How does a nanobody hold a surface where exposed aromatic rings lie among acidic and basic side chains? It must cover the rings without stranding a charge. The target here is a barstar (barnase inhibitor) domain-containing protein from Comamonadaceae.

Target sequence: MSYYTRLELSWDDGDYAAGDMTPEAVLLAARPFVVASDWGVEDVLSDLRESAEGNGLDRQGYNRIVAFDLIELIATVSRAYPDVTFYARGVGEEYFDTWARHFRGGAVLWEFGPFDPD

Starting nanobody: QVQLVESGGALVQPGGSLRLSCAASGFTVSTYAMRWYRQAPGKEREWVAGMSNSGSLRSYEDSVKGRFTISRDDARNTVYLQMNSLKPEDTAVYYCNVRIDGSYWGQGTQVTVSS

The predicted pose of the binder on its target:
Amino acid sequence: MSYYTRLELSWDDGDYAAGDMTPEAVLLAARPFVVASDWGVEDVLSDLRESAEGNGLDRQGYNRIVAFDLIELIATVSRAYPDVTFYARGVGEEYFDTWARHFRGGAVLWEFGPFDPD
Amino acid sequence: QVQLVESGGALVQPGGSLRLSCAASGFTVSTYAMRWYRQAPGKEREWVAGMSNSGSLRSYEDSVKGRFTISRDDARNTVYLQMNSLKPEDTAVYYCNVRIDGSYWGQGTQVTVSS
Repeated sequence: MSYYTRLELSWDDGDYAAGDMTPEAVLLAARPFVVASDWGVEDVLSDLRESAEGNGLDRQGYNRIVAFDLIELIATVSRAYPDVTFYARGVGEEYFDTWARHFRGGAVLWEFGPFDPD
Repeated sequence: QVQLVESGGALVQPGGSLRLSCAASGFTVSTYAMRWYRQAPGKEREWVAGMSNSGSLRSYEDSVKGRFTISRDDARNTVYLQMNSLKPEDTAVYYCNVRIDGSYWGQGTQVTVSS
């Protein structure tokens, strides 16, 4: 019973510690949340690295971690770097499970999908 | 500090309706995803419904979809679960939940659906 969601994550290169906002900074902020979750830590952090490096849509993605969970994860990362705008784009296995969010300080600035199939 | 207080649980007949409330303090409900769980006697606690921090994404466990609605009143810092078409298998203690630096739970509110 697998269900994969692919996630691309990027951020605004603005003035907030612009030279310091890296995929490693994303993983650092995410780690406590992932460790506290019921997830496979190494698999999720590996997936998140691919997402933050711009390769997330070209990989298999997160197994059994769906849009709701990923949105919560990226909101958590966004709260750790409140002056950075994050852009998340997700694609699940079903056509209606396509979504995007823009985050700043954990707040959602813009959002699209996912859609309810019913 | 962080506190969740559920209320609204009652004894109702099959087909009836209830609205549960989860009053939150120590944080703003629109900052984090909010969830409802339930636990029937002798069973594991199970997820029922969730709402994303923006409120735009709401999801439900299959057995309650179409019957239960999660909602939120930001001004009152309160999350709701509207339960319609109640069935005996909905009998459980209902808990609300938030994840911040860890999981926080309320004390629960008893819902009993019986003739």

Residues are numbered sequentially along each chain, not by an antibody scheme. Every structure and outcome here is a computational prediction, untested by experiment. Each trial modifies the parent sequence, the best design so far, and is judged against it.

What do Met51Gly/Ser52Glu/Leu57Arg do in the binder's CDR2?

Result: Predicted affinity falls sharply. Met51 and Ser52 only graze the target's Phe68, while Leu57 rests against its Phe68 and Pro114. The variant has no reliable placement. Putting a charge on that nonpolar patch may be costly, but the three substitutions cannot be separated.

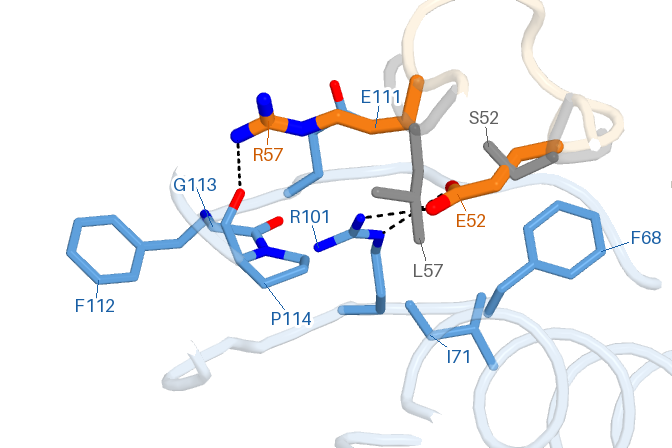
Leu57Arg and Ser52Glu near target Phe68, Arg101 and Pro114, with old side chains gray, new ones orange and target residues blue. The close-ups each come from a single predicted structure, whose polar contacts are dashed; the description keeps to bonds found in a majority of the models.

What about Ser59Glu, further along CDR2?

Result: The modelled interface improves, and this becomes the parent sequence. Serine hardly reaches the target's Phe68, whereas glutamate lies against it, plausibly through its longer carbon chain. Binder Arg35 also gains a salt bridge to target Asp69, while binder Arg99 loses a hydrogen bond to the backbone of target Phe33.

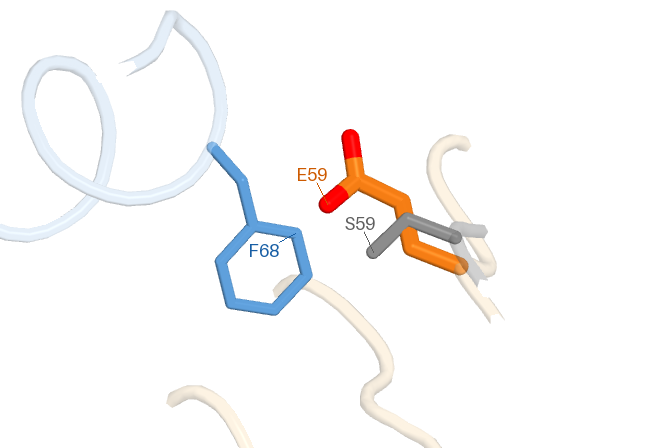
Ser59Glu beside target Phe68.

How does CDR2 respond to Asn53Leu/Ser56Asp?

Result: The design is far less likely to bind, by the model. In the parent sequence, Asn53 hydrogen-bonds to the target's Gly106 backbone and Ser56 to its Glu111. No dependable pose remains, perhaps because leucine's side chain cannot hydrogen-bond and aspartate would repel the glutamate.

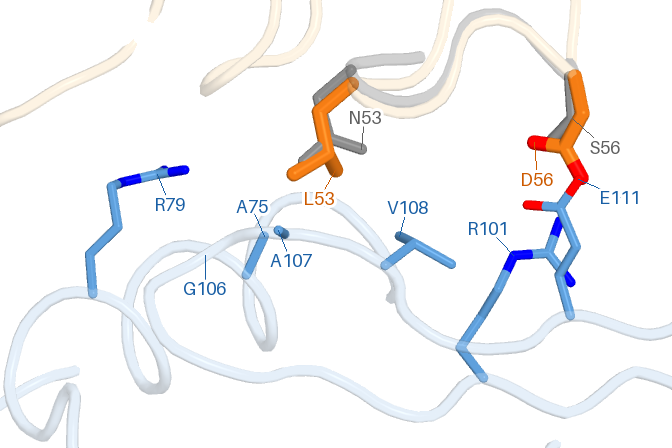
Asn53Leu and Ser56Asp near target Gly106 and Glu111.

What follows from Leu57His/Glu59Thr in the same loop?

Result: The pair is computed to be strongly unfavorable. Both original residues lean on the target's Phe68, and the variant cannot be placed with confidence. A polar ring and a shorter side chain may cover that phenylalanine poorly.

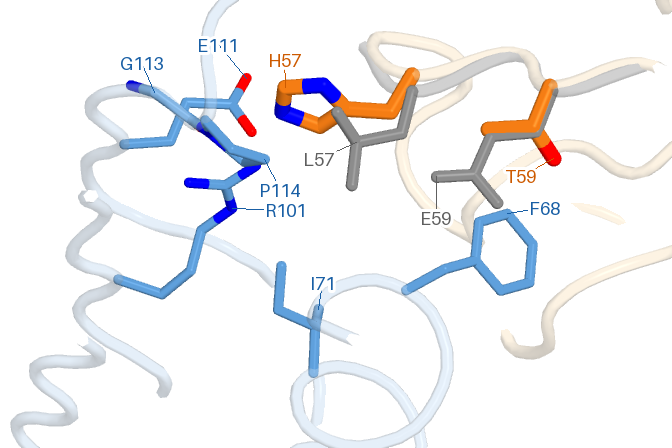
Leu57His and Glu59Thr, overlaid on the earlier pose, near target Phe68 and Pro114.

What does Ala33His do in CDR1?

Result: The modelled interface deteriorates badly. Alanine's methyl group sits against the target's Phe68 and Glu72, and this substitution alone leaves the pose uncertain. There is probably too little room for a ring.

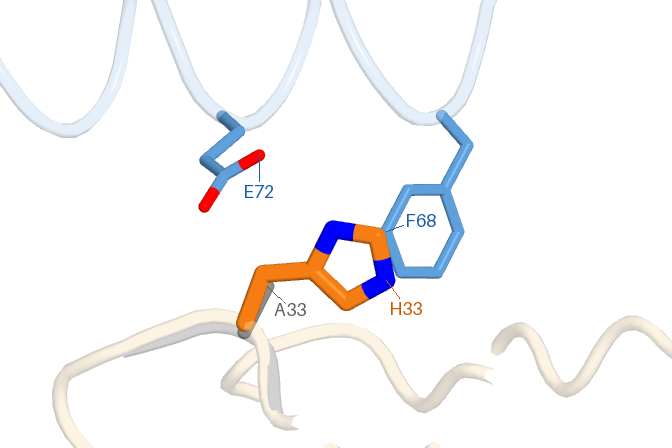
Ala33His, overlaid on the earlier pose, with target Phe68 and Glu72.

And Ala33Ser/Asn53Gly, across CDR1 and CDR2?

Result: Predicted affinity drops steeply, with no settled pose. Serine is small, so crowding is an unlikely explanation. Its hydroxyl may suit the target's Phe68 poorly, or losing the Asn53 hydrogen bond to target Gly106 may be responsible.

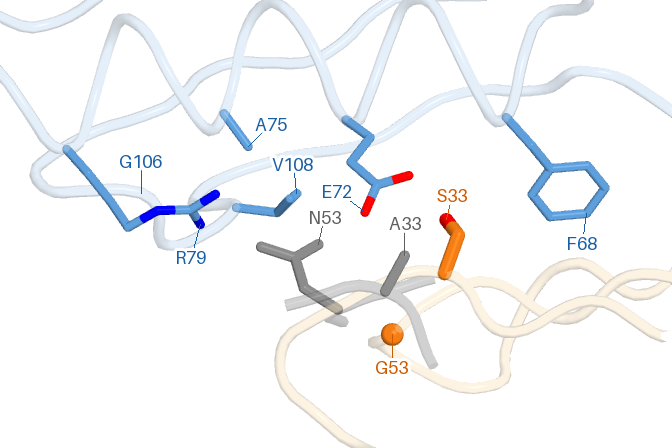
Ala33Ser and Asn53Gly near target Phe68, Glu72 and Gly106.

How do the CDR1 neighbors Tyr32Glu/Ala33Lys fare?

Result: By the model, binding becomes much less likely. Tyr32 normally lies along the target's Arg79, and Ala33 against its Glu72. The new charges look complementary to both, yet no convincing complex forms. Charge matching may not make up for a poor fit.

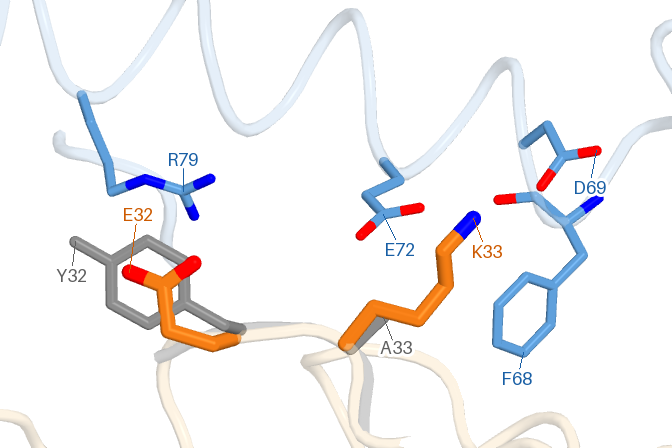
Tyr32Glu and Ala33Lys, overlaid on the earlier pose, near target Arg79 and Glu72.

What happens with Ser56Arg/Arg99Gly, in CDR2 and CDR3?

Result: The change is computed to be highly unfavorable, and the pose is unresolved. Arg99 lies on the target's Phe33 and hydrogen-bonds to its Ser37, contacts that glycine has no side chain to supply. Ser56, the partner of target Glu111, changes too, so either loss could matter.

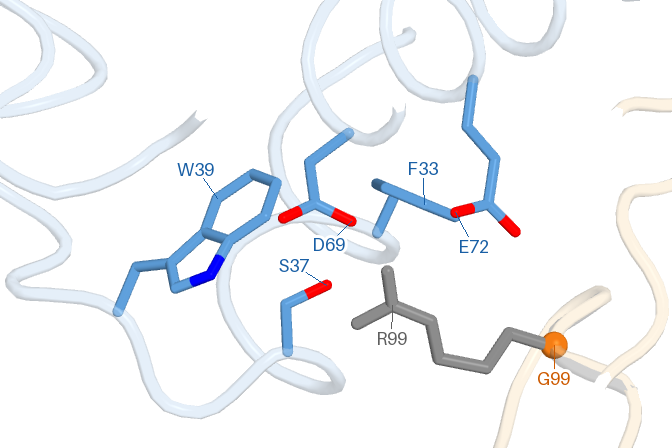
Arg99Gly, overlaid on the earlier pose, near target Phe33 and Ser37.

Where do Ala33Arg/Arg35Trp/Met51Tyr lead, in CDR1 and CDR2?

Result: Predicted affinity falls a long way, leaving no trustworthy placement. Tryptophan cannot reproduce the salt bridges from Arg35 to the target's Asp69 and Glu72. Bulky residues at 33 and 51 may also crowd target Phe68.

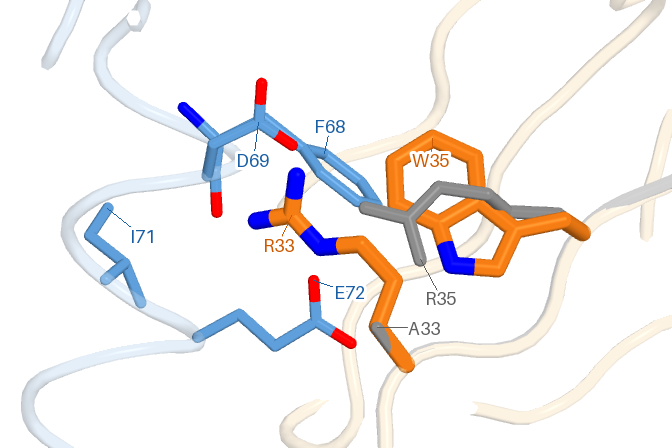
Ala33Arg and Arg35Trp, overlaid on the earlier pose, near target Phe68, Asp69 and Glu72.

What does Ser56Lys do by itself in CDR2?

Result: The modelled interface deteriorates severely. Lysine could in principle pair with the target's Glu111, as serine's hydroxyl does, but the model finds no secure pose. The side chain may be too long, or its charge too near target Arg101.

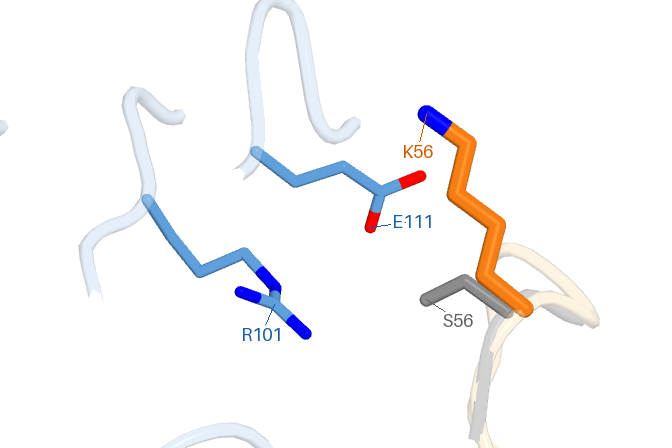
Ser56Lys, overlaid on the earlier pose, with target Arg101 and Glu111.

What comes of Arg35Tyr/Asn53His/Ser56Thr, across CDR1 and CDR2?

Result: This variant is much less likely to bind, by the model, and has no well-defined pose. The original residues make polar contacts with the target's Asp69, Glu72, Gly106 and Glu111. Threonine keeps a hydroxyl, but its own effect is hidden by the other substitutions.

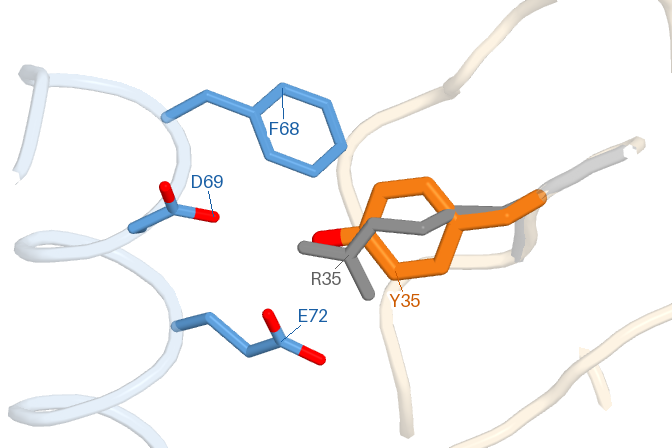
Arg35Tyr, overlaid on the earlier pose, near target Asp69 and Glu72.

How about Tyr32Ala/Ser52Asp/Arg99Lys, one in each CDR?

Result: Predicted affinity rises, giving a new parent sequence. Asp52 meets the target's Phe68 and forms a salt bridge with its Arg101, despite the like charge of nearby target Glu111. Lys99 preserves arginine's contacts. Ala32 largely lets go of target Arg79, while binder Thr31 settles against target Gly106 and Ala107. The salt bridge may help, but no trial isolates it.

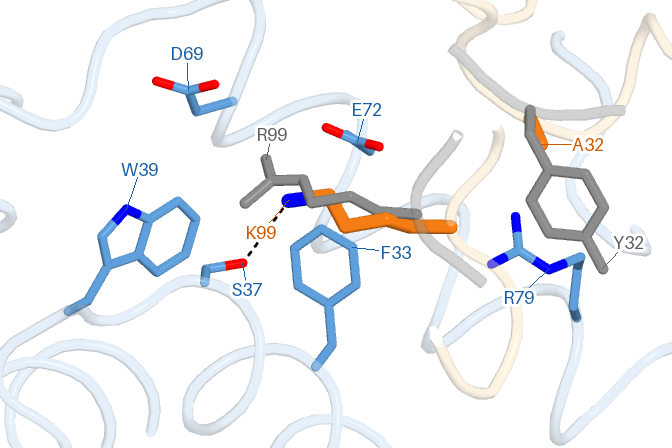
Arg99Lys and Tyr32Ala near target Phe33, Ser37 and Arg79.

What is the effect of Leu57Asp in CDR2?

Result: It is computed to be very unfavorable, with no credible pose. A carboxylate replaces the hydrocarbon resting on the target's Phe68 and Pro114. Since nothing else changes, this is the clearest suggestion that position 57 needs nonpolar packing.

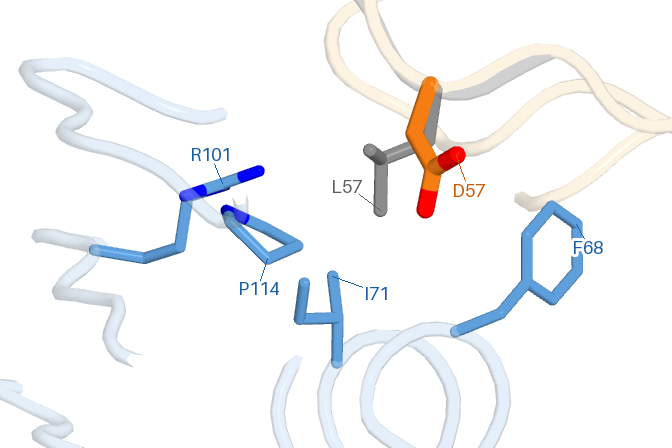
Leu57Asp, overlaid on the earlier pose, near target Phe68 and Pro114.

What does the CDR2 charge reversal Glu59Lys bring?

Result: Predicted affinity is about unchanged, and the parent sequence keeps Glu59. Lysine lies against the target's Phe68 as glutamate does, suggesting that reach matters more here than the sign of the charge.

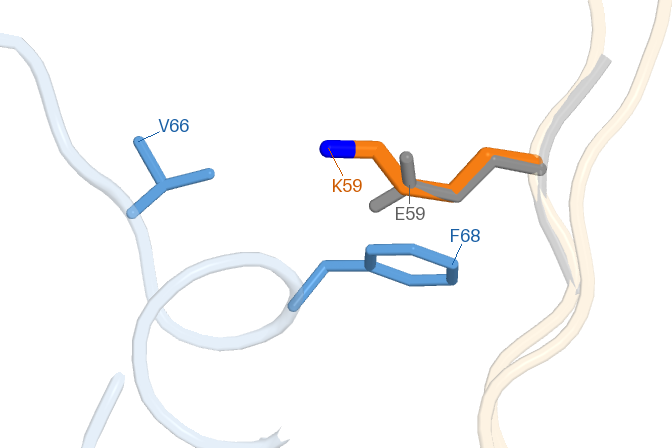
Glu59Lys with target Val66 and Phe68.

How does CDR2 take Ser54Asp/Leu57Gln?

Result: The modelled interface deteriorates greatly, and the nanobody adopts a different pose. Ser54 touches the target's Val108 and hydrogen-bonds to its Glu111, but Asp54 finds no lasting partner. Gln57 leaves target Phe68 and Pro114 and merely brushes target Ala17. Repulsion from Glu111 and lost nonpolar packing could both contribute.

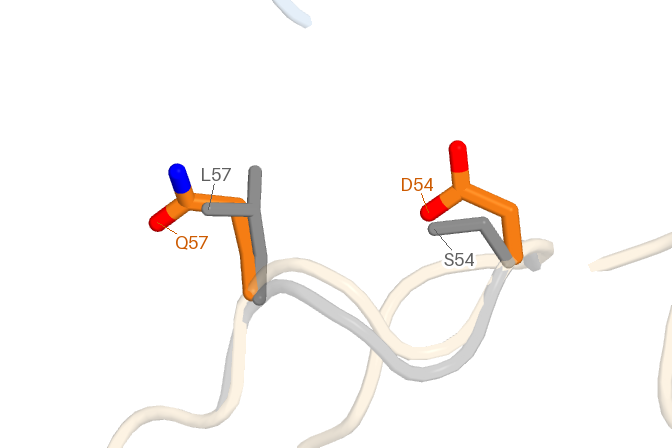
Ser54Asp and Leu57Gln, with the old binder overlaid on the new pose and no target residue close enough to draw.

What do Ala32Tyr/Lys99Ile do in CDR1 and CDR3?

Result: The design is more likely to bind, by the model, and becomes the parent sequence. Tyr32 again lies along the target's Arg79. Ile99 gives up the hydrogen bond to target Ser37 but packs against it and Phe33, so a positive charge seems dispensable there. Binder Ala33 gains a backbone hydrogen bond to target Glu72. Binder Arg35 loses its bridge to that glutamate but rests on target Phe68, and binder Thr31 leaves target Gly106 and Ala107. Neither substitution can take sole credit.

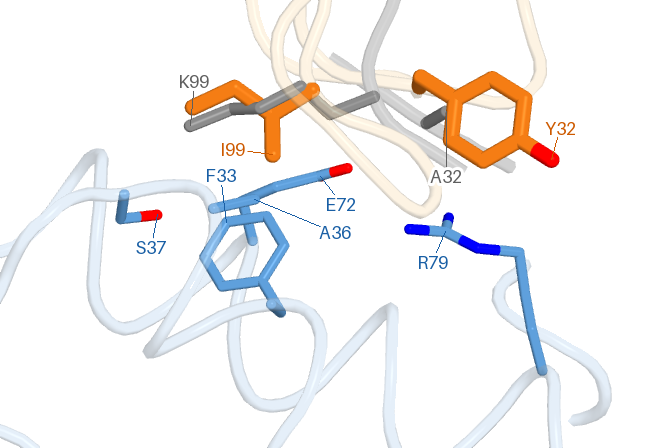
Lys99Ile and Ala32Tyr near target Phe33, Ser37 and Arg79.

And Tyr32Ser/Gly102Pro, also in CDR1 and CDR3?

Result: Predicted affinity falls. Ser32 hydrogen-bonds to the target's Arg79 in place of ring packing, and Pro102 loses glycine's faint contact with target Ala36. Binder Arg35 switches its bridge from target Asp69 to Glu72 and leaves Phe68, while binder Ala33 loses its backbone bond. Binder Thr31 and Asp52 regain some packing, apparently too little to compensate. Proline may also constrain the loop.

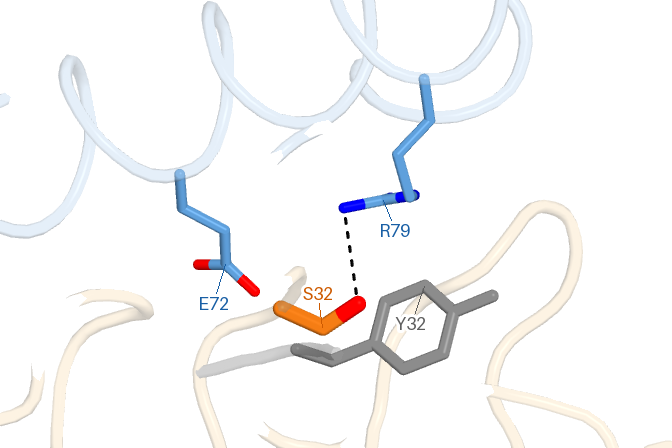
Tyr32Ser near target Glu72 and Arg79.

The best design overall carries Ser52Asp/Ser59Glu/Arg99Ile, with Tyr32 restored. Its interface is confidently modelled, and it is predicted to be far better than the start.

Final nanobody: QVQLVESGGALVQPGGSLRLSCAASGFTVSTYAMRWYRQAPGKEREWVAGMDNSGSLREYEDSVKGRFTISRDDARNTVYLQMNSLKPEDTAVYYCNVIIDGSYWGQGTQVTVSS

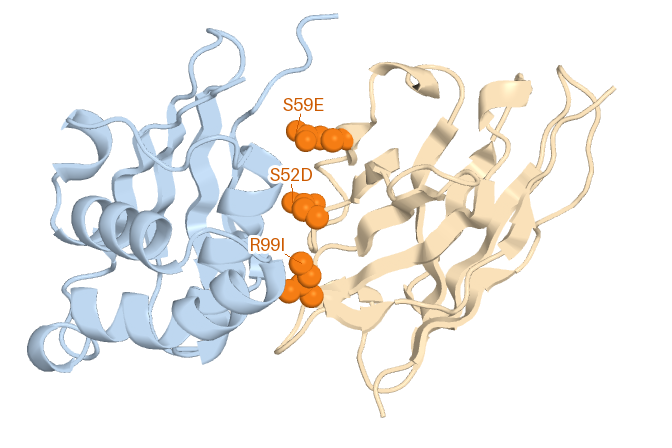
The final complex, with the target pale blue, the binder pale orange and side chains that differ from the start as orange spheres.

What, then, does this target want? The predictions favor covering its Phe68 with a small Ala33, a nonpolar Leu57 and a long side chain of either charge at binder position 59. They favor Arg35 facing target Asp69, the Thr31 backbone and Tyr32 ring against target Arg79, and a side chain such as isoleucine at 99 that packs on target Phe33 and Ser37.

In CDR2, the favored design keeps short polar residues: Asn53 for the target's Gly106 backbone, Ser54 beside its Val108 and Ser56 for its Glu111. Asp52 is accommodated, though its salt bridge is absent from the final model. The predictions argue against bulk at 33, polar or charged residues at 57, and lysine at 56, even with an opposite charge nearby.